The target is ribonuclease VapC from Actinomycetes, or possibly one domain of it.

Target sequence: MTLTYVVDCSLVIDVLSVRDGDEMLRQRLSAPRTLHAPHHLDVEVASTVRGLAAGKKITEHRGEQMLADYARLRITRHPVWPYHPRMWELRHNLGAYDAAYIALAEALGCDLLTGDTKLKNAAGHRATVIVTR

Starting minibinder sequence: SESDYEKILRIQLELLKSIKRKMKGYPNAEKQIKNVFKLLKEAKKAKESERERYLDELVREFEKLYEIIDEEVENQ

This is the structural model for those sequences.
């Protein structure tokens, strides 16, 4: 069984937030060989980095670097629409964005790596959630 | 607030715990997992001047772990 994980925006942003450039990013993400995510991870990351720059939490140059570093992560993207039935089942416990990550992890039979502690306690799903915070 | 170094080690620790659960019954992987846990424990106590060295060592030992897992799983 190949070691695989679904990753979400909170985990990716935590990793990208470290200031030491490409070598340090590679060191931090050297563990799993195969990472998966729904396509909307790309939009969430871009939106978060944009917000950090607009709020002056990072410089514009740093924001460009973070997005360039993100592009070097080897993440297999998945369309979300096939998971709509499962996401609908989960709708009372999870918002749609989070439900897509959970449904993907269930379908792939792999764990979800997240920095979001609130996902640990969500009910009604069968994914294993690993919280890094 | 947690330093970048501490954040990295915590992410690596949680990942290693997940790998350990998946590799039950694979003795070569289990042996290397113990080595990486030991290195993580040492890295947590490291002086600031030693931190970059420990991060480099952790990268290498995780890479060895994945090679061992690939070989051992393929041979079962």
């Amino acid at each position: 069984m190949t070691l695989t994980y679904v990753v979400d925006c909170s985990l990716v942003i935590d990793v990208l937030s470290v200031r030491d450039g490409d070598e340090m990013l590679r060191q931090r993400l050297s563990a799993p060989r195969t990472l998966h995510a729904p396509h909307h991870l790309d939009v969430e990351v871009a939106s978060t980095v944009r917000g950090l720059a607009a709020g002056k939490k990072i410089t514009e140059h740093r924001g460009e670097q973070m997005l360039a570093d993100y592009a070097r992560l080897r993440i297999t993207r998945h369309p979300v629409w096939p998971y709509h039935p499962r996401m609908w089942e989960l709708r009372h416990n999870l918002g749609a964005y989070d439900a897509a990550y959970i449904a993907l992890a269930e379908a792939l039979g792999c764990d979800l790596l997240t920095g979001d502690t609130k996902l640990k306690n969500a009910a009604g799903h069968r994914a294993t959630v690993i919280v890094t915070r | 607030s947690e330093s970048d170094y501490e954040k990295i080690l915590r992410i690596q620790l949680e990942l290693l715990k997940s790998i350990k659960r998946k590799m039950k019954g694979y003795p070569n992987a289990e042996k290397q997992i113990k080595n990486v846990f030991k290195l993580l424990k040492e890295a947590k106590k490291a002086k600031e001047s030693e931190r970059e060295r420990y991060l480099d060592e952790l990268v290498r030992e995780f890479e060895k772990l994945y090679e061992i897992i690939d070989e051992e799983v393929e041979n079962q």

All structures here are computed, and each verdict on binding comes from calculation rather than measurement.

## Variant 1: positions 10, 14 and 62

What happens when the starting binder, our first baseline, gets lysine in place of Arg10, leucine in place of Glu14 and tyrosine in place of Phe62?

Result: Predicted binding is far weaker. In the baseline, Arg10 and Glu14 on the first helix both lean on target Thr132, with Arg10 hydrogen-bonding to its backbone, while Phe62 on the third helix has no steady contact. The variant cannot be placed reliably on the target, so the cause stays open.

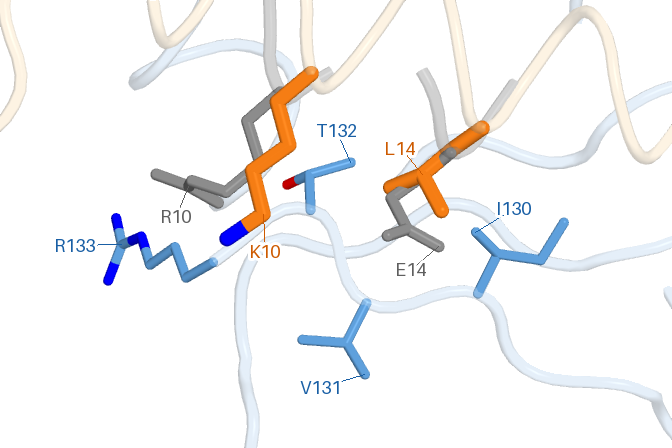
Leucine for Glu14 and lysine for Arg10 near target Thr132 and Arg133, with old side chains gray, new ones orange and target residues blue. Each close-up shows one of several predicted models, with close polar atoms joined by dashes; the description keeps to bonds found in a majority of the models.

## Variant 2: position 59

How does the binder fare with aspartate in place of Val59, on the third helix?

Result: Predicted binding is about the same, and valine stays. Val59 only grazes target Gln27, whereas aspartate forms a salt bridge and a backbone hydrogen bond with target Arg28. The cost of pulling charged groups away from water may cancel the gain.

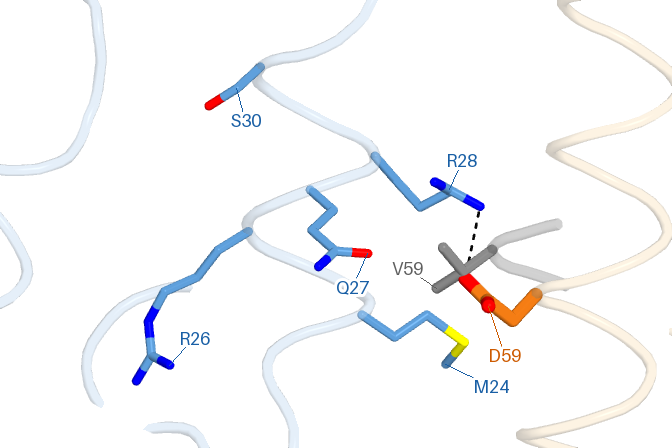
Aspartate for Val59 beside target Gln27 and Arg28.

## Variant 3: positions 14, 15 and 22

What about glycine in place of Glu14, isoleucine in place of Leu15 and glutamine in place of Lys22, all on the first helix?

Result: The calculation strongly favors this variant, and it becomes the baseline. Glycine largely gives up the contact with target Thr132. Position 15 moves from target Tyr5 to Arg28 and Leu29. Gln22 keeps lysine's contact with target Leu3, but exchanges Tyr5 packing and an Asp111 salt bridge for a hydrogen bond to the Thr4 backbone.

Binder Ile11 also shifts from target Thr132 to Asp14 and Val15, which suggests that the helix settles differently. This variant alone cannot divide the credit among the mutations.

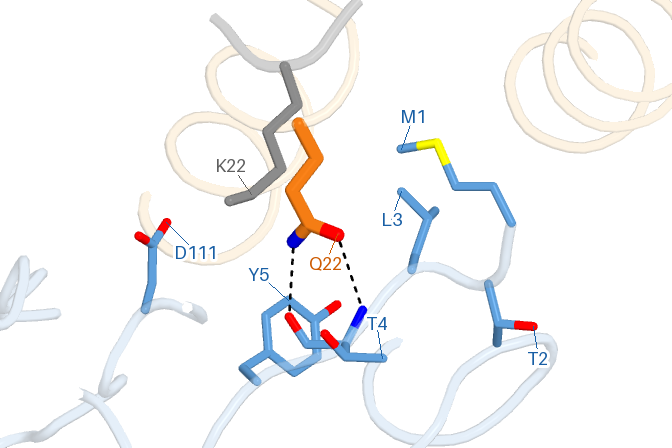
Glutamine for Lys22 among target Leu3, Thr4, Tyr5 and Asp111.

## Variant 4: positions 4, 10 and 62

What follows from alanine in place of Asp4, glutamine in place of Arg10 and glutamine in place of Phe62?

Result: These mutations are expected to hurt badly. Alanine loses aspartate's packing on target Val18 and its hydrogen bond to the Arg19 backbone. Gln10 lacks arginine's salt bridge to target Asp14 and only brushes Thr132 and Arg133. Gln62 hardly reaches target Arg28, where phenylalanine rests in the baseline. Any of these losses could matter.

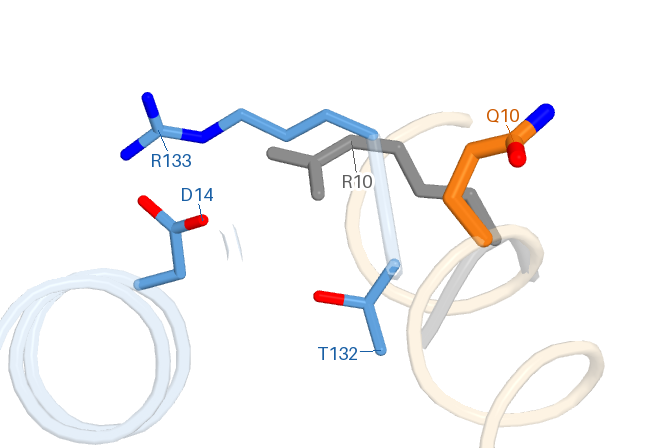
Glutamine for Arg10 near target Asp14, Thr132 and Arg133.

## Variant 5: positions 17, 21 and 62

How does the calculation treat isoleucine in place of Lys17, asparagine in place of Arg21 and leucine in place of Phe62?

Result: It finds little difference, so the baseline stands. Isoleucine packs on target Ile130 as lysine does, and leucine takes over the contact with target Arg28. Asparagine replaces arginine's salt bridge to target Asp111 with a hydrogen bond and lets go of Thr128. Each position keeps a partner, which may be enough.

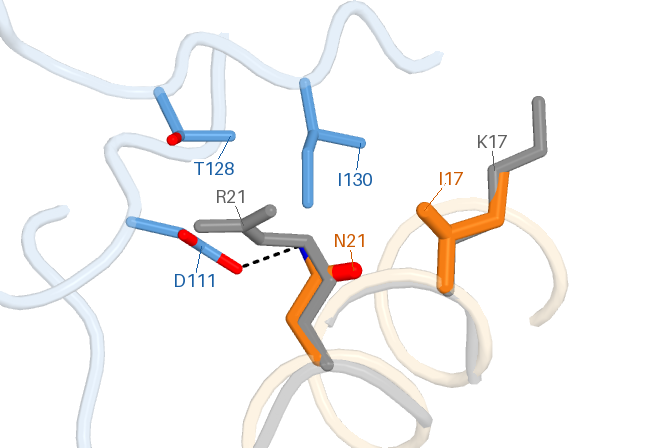
Asparagine for Arg21 and isoleucine for Lys17 near target Asp111, Thr128 and Ile130.

## Variant 6: position 22

What does methionine in place of Gln22 do?

Result: Predicted binding falls sharply, and glutamine stays. Methionine packs on target Leu3 and adds Tyr5, but its side chain cannot reproduce glutamine's hydrogen bond to the Thr4 backbone. Binder Gln12 also loses a hydrogen bond to target Arg28. Extra nonpolar contact seems a poor substitute for a polar partner at position 22.

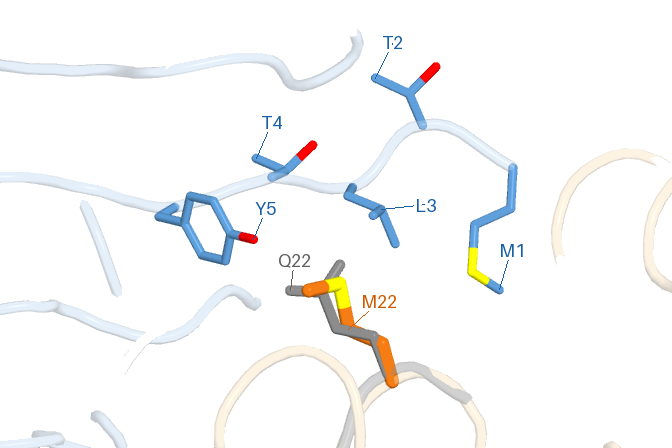
Methionine for Gln22 beside target Leu3, Thr4 and Tyr5.

## Variant 7: positions 4, 11 and 66

Where do tryptophan in place of Asp4, glutamine in place of Ile11 and glutamate in place of Tyr66 lead?

Result: The variant is heavily disfavored by the calculation, which finds no dependable binding arrangement. In the baseline, Ile11 sits against target Asp14, Val15 and Leu25, while Tyr66 spans target Leu3, Arg28, Pro32 and Arg33. Making both more polar plausibly spoils that packing, though the bulky tryptophan near target Val18 could also be responsible.

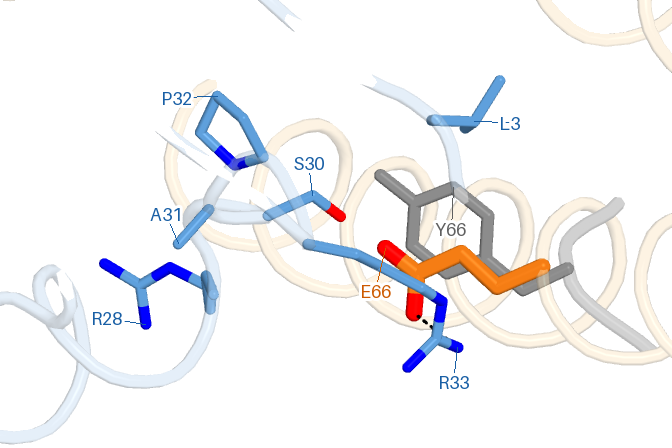
Glutamate for Tyr66 near target Leu3, Arg28, Pro32 and Arg33.

## Variant 8: positions 17, 19 and 21

What is the effect of proline in place of Lys17, valine in place of Ile19 and tryptophan in place of Arg21?

Result: Binding is predicted to be much weaker. Valine still meets target Leu3, but proline loses target Ile130, and tryptophan keeps none of arginine's contacts with Asp111 and Thr128. Proline also lacks the backbone NH that a helix relies on, so distortion may explain why binder Ile15 slips from target Arg28 and Leu29 to Leu113.

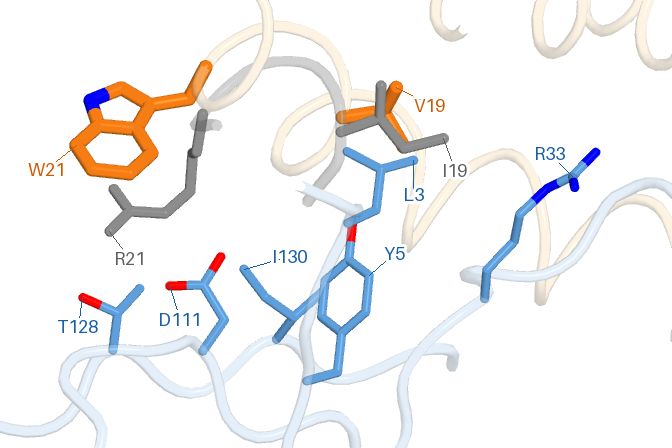
Tryptophan for Arg21 and valine for Ile19 near target Leu3, Asp111 and Thr128.

## Variant 9: position 73

Does isoleucine in place of Val73, near the end of the third helix, make a difference?

Result: Predicted binding holds level, and the mutation is not kept. Either side chain packs on target Met1, so the extra methyl group apparently adds little. Meanwhile, target Arg33 trades its contacts with binder Tyr66 for a salt bridge with binder Asp70.

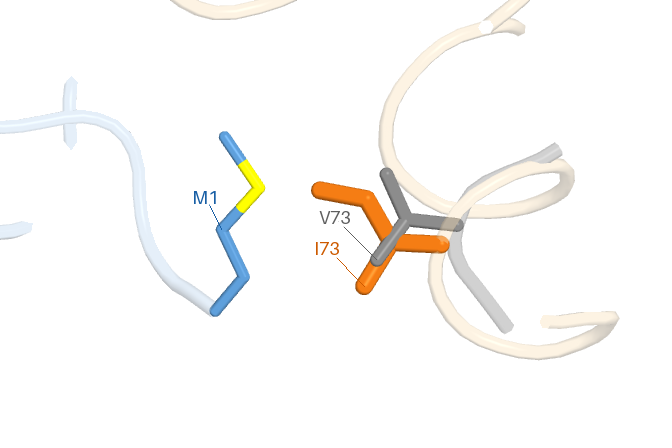
Isoleucine for Val73 beside target Met1.

## Variant 10: positions 10, 18 and 62

What comes of alanine in place of Arg10, glutamate in place of Ser18 and tyrosine in place of Phe62?

Result: A large loss of binding is predicted, with no trustworthy model of the complex. Baseline Ser18 packs on target Tyr5 and hydrogen-bonds to Asp111, so a longer, negative glutamate might crowd one and repel the other. However, variant 1 also changes Arg10 and introduces Tyr62, leaving both under suspicion too.

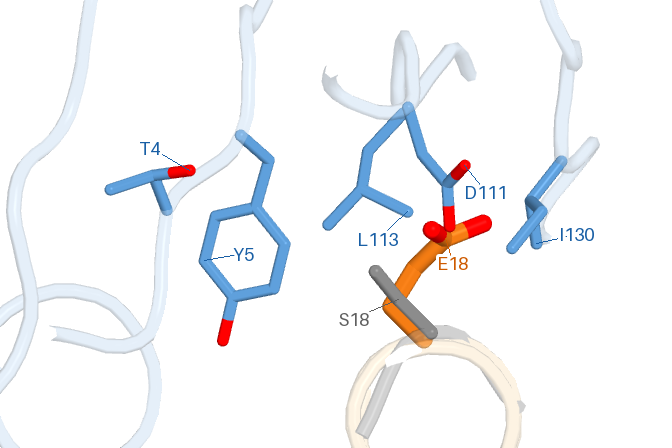
Glutamate for Ser18, laid onto the baseline's pose, near target Tyr5 and Asp111.

## Variant 11: position 8

What happens with valine in place of Ile8?

Result: The calculation is essentially indifferent, and isoleucine remains. Both side chains pack on target Val18 and Leu25, and binder Gln12 picks up a contact with Leu25. The smaller branched residue seems to cover this nonpolar patch adequately.

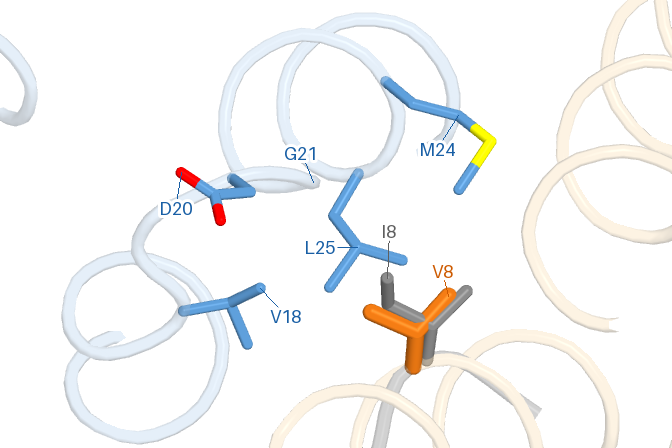
Valine for Ile8 near target Val18 and Leu25.

## Variant 12: position 63

How does aspartate in place of Glu63, on the third helix, compare?

Result: Predicted binding is stronger, and this variant is the new baseline. Glutamate has no steady target contact, while aspartate, one carbon shorter, forms a salt bridge with target Arg28. Binder Gln12 and Ile15 release that arginine in exchange. The shorter side chain may position the charge better, although variant 2 shows that a bridge to Arg28 need not bring a gain.

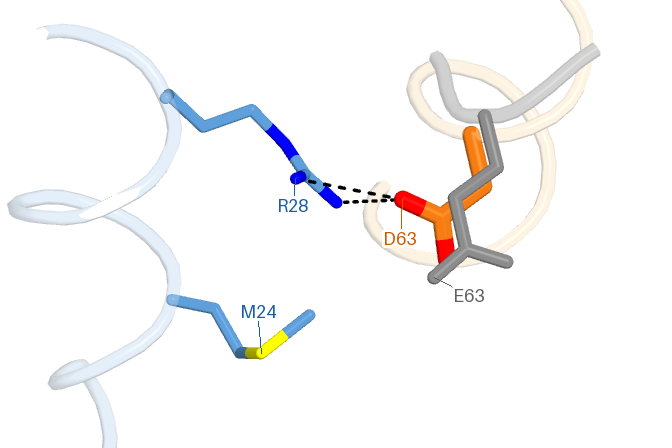
Aspartate for Glu63 near target Met24 and Arg28.

## Variant 13: positions 7, 19 and 21

What about glutamine in place of Lys7, leucine in place of Ile19 and histidine in place of Arg21?

Result: The combination is expected to hurt, so it is set aside. Glutamine still reaches target Asp14, Ser17 and Val18, and leucine still packs on Leu3. Histidine stays against target Asp111 and Thr128, with a hydrogen bond replacing the salt bridge. Removing two positive charges near target aspartates may be the cost, though variant 5 tolerates losing Arg21.

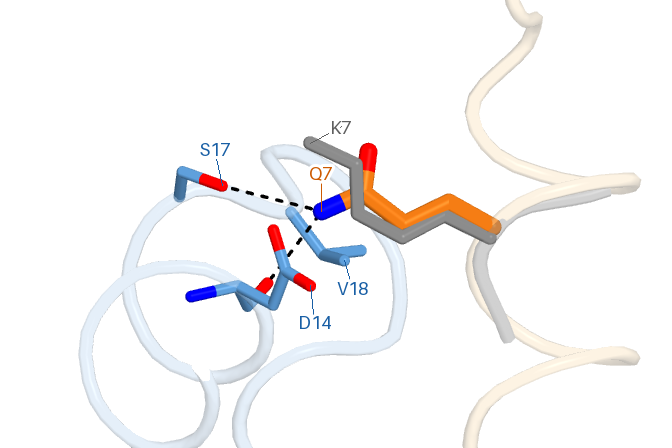
Glutamine for Lys7 beside target Asp14, Ser17 and Val18.

## Variant 14: position 7

What does histidine in place of Lys7 do on its own?

Result: Predicted binding is weaker, and lysine stays. Histidine holds on to target Val18 but loses the Asp14 packing and the Ser17 hydrogen bond. Binder Asp4 and Arg10 lose polar contacts with the target as well. Lysine's flexible reach and positive charge may help seat this end of the helix.

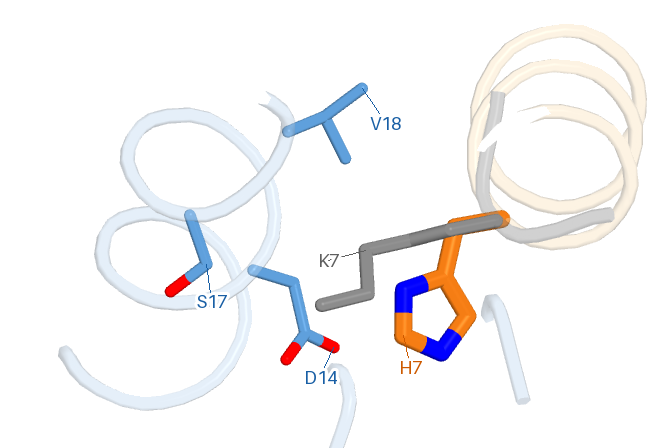
Histidine for Lys7 beside target Asp14, Ser17 and Val18.

## Variant 15: positions 4, 7 and 10

How does the binder respond to phenylalanine in place of Asp4, histidine in place of Lys7 and lysine in place of Arg10?

Result: The calculation strongly disfavors the trio. Phenylalanine packs on target Val18 and Arg19 but loses the backbone hydrogen bond. Histidine touches only target Asp14, and lysine only Arg133. The drop exceeds that for His7 alone, suggesting a further cost from at least one other mutation.

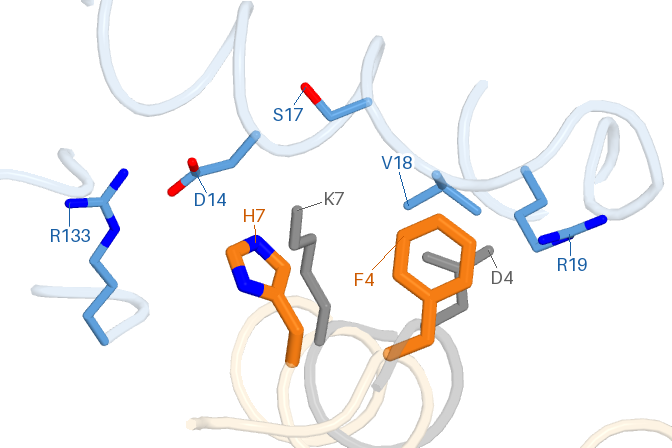
Phenylalanine for Asp4 and histidine for Lys7 near target Asp14, Ser17, Val18 and Arg19.

## Variant 16: position 36

Does isoleucine in place of Val36, on the second helix, change anything?

Result: Predicted binding barely moves, and the baseline is retained. Neither residue makes steady contact with the target, which fits the lack of effect from this conservative mutation.

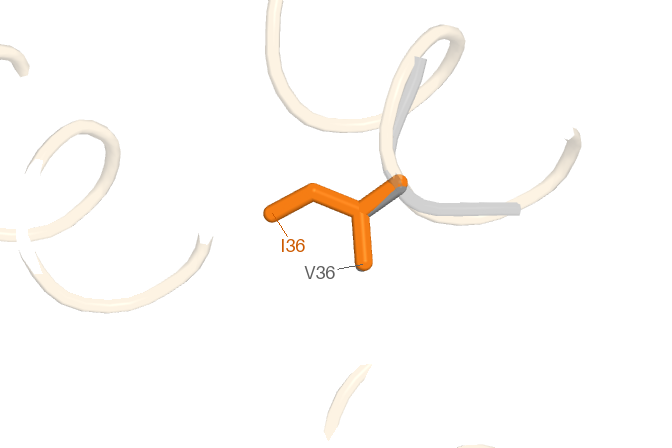
Isoleucine for Val36, with no target residue close enough to draw.

## Variant 17: position 10

What follows from tyrosine in place of Arg10?

Result: Binding is predicted to be roughly unchanged, and arginine stays. Tyrosine packs on target Arg133 but gives up the Asp14 salt bridge and the Thr132 contacts. Relief of the repulsion between binder Arg10 and target Arg133 may compensate. Binder Asp63 also loses its bridge to target Arg28, another reason for caution about crediting single salt bridges.

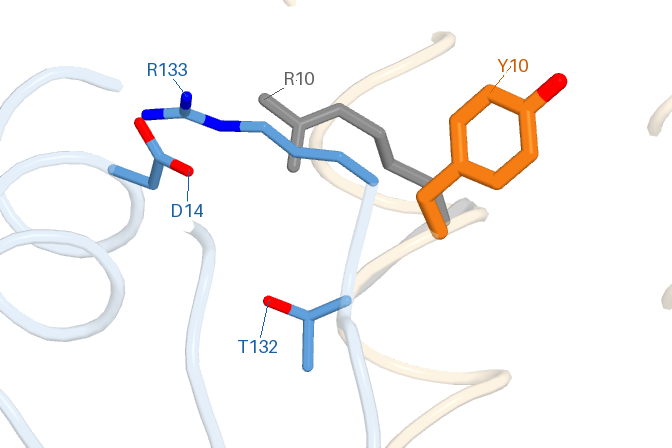
Tyrosine for Arg10 near target Asp14, Thr132 and Arg133.

## Variant 18: positions 8, 21 and 22

What is the outcome with methionine in place of Ile8, lysine in place of Arg21 and phenylalanine in place of Gln22?

Result: Predicted binding is much weaker, and the binder's placement becomes too uncertain to read contacts from. Like methionine in variant 6, Phe22 has no side-chain group to bond with the target Thr4 backbone. That makes it a likely contributor, though the mutations facing target Val18 and Asp111 cannot be excluded.

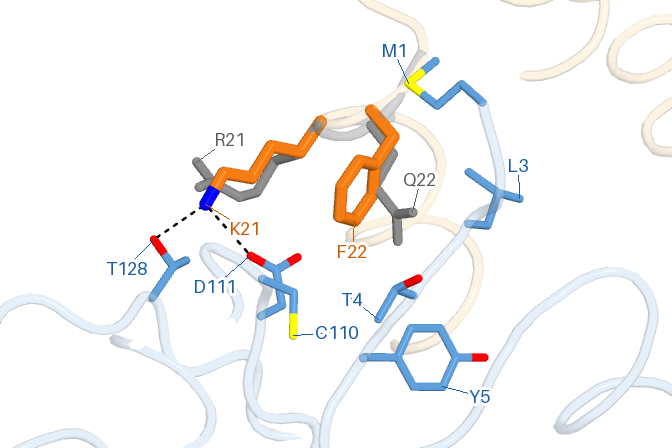
Phenylalanine for Gln22 and lysine for Arg21 near target Leu3, Thr4, Asp111 and Thr128.

## Variant 19: position 22

What happens with lysine in place of Gln22, restoring the starting residue?

Result: The mutation is expected to hurt a great deal, so glutamine is kept. Lysine hydrogen-bonds to the target Thr4 backbone but no longer packs on Leu3. Binder Ile11, Ile15 and Lys17 also lose their contacts with target Leu25, Leu29 and Ile130, respectively. Together with variant 6, this suggests that position 22 needs both the bond and the packing, and that Gln22 contributes to the gain in variant 3.

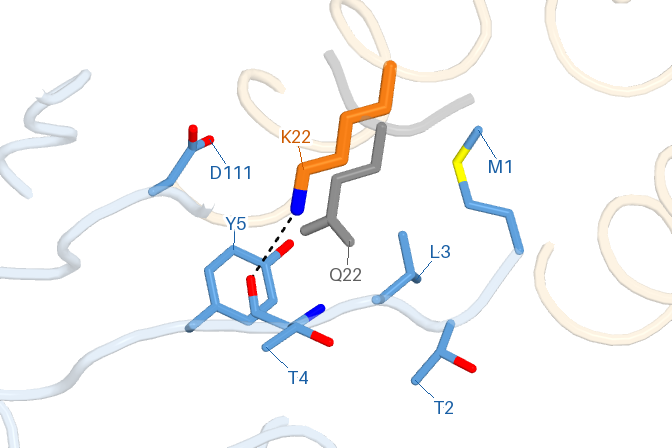
Lysine for Gln22 among target Leu3, Thr4, Tyr5 and Asp111.

## What this target wants

The best design is variant 12, which carries Gly14, Ile15, Gln22 and Asp63. Its modelled interface is confident, and its predicted binding is far stronger than the starting binder's.

Final sequence: SESDYEKILRIQLGILKSIKRQMKGYPNAEKQIKNVFKLLKEAKKAKESERERYLDELVREFDKLYEIIDEEVENQ

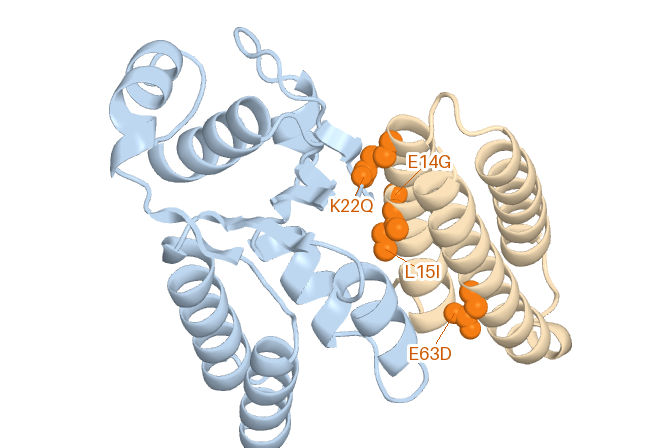
The whole final complex, with the target pale blue, the binder pale orange and side chains that differ from the start as orange spheres.

On the binder's first helix, the predictions favor glutamine at 22, where it both packs on target Leu3 and bonds to the Thr4 backbone. They favor lysine at 7, facing target Asp14, Ser17 and Val18. Branched nonpolar residues at 8, 11, 15 and 19 cover target Val18, Val15, Leu25, Leu29 and Leu3. Asp4 and Ser18 supply hydrogen bonds to the target Arg19 backbone and Asp111, although the evidence for them, as for Gly14, Ile11 and Ile15, comes only from combined mutations.

On the third helix, the calculation prefers aspartate to glutamate at 63, opposite target Arg28. A nonpolar residue at 62 and Tyr66 pack on that same arginine, and Tyr66 also reaches target Leu3 and Arg33. There is room for tyrosine at binder position 10, valine at 8, aspartate at 59 and isoleucine at 36 or 73, each without predicted gain.

The clearest things to avoid are methionine or lysine at 22 and histidine at 7. Less certainly, the predictions argue against proline within the first helix, glutamate at 18, bulky aromatics at 4 or 21, and trading the packing side chains at 11, 62 and 66 for more polar ones.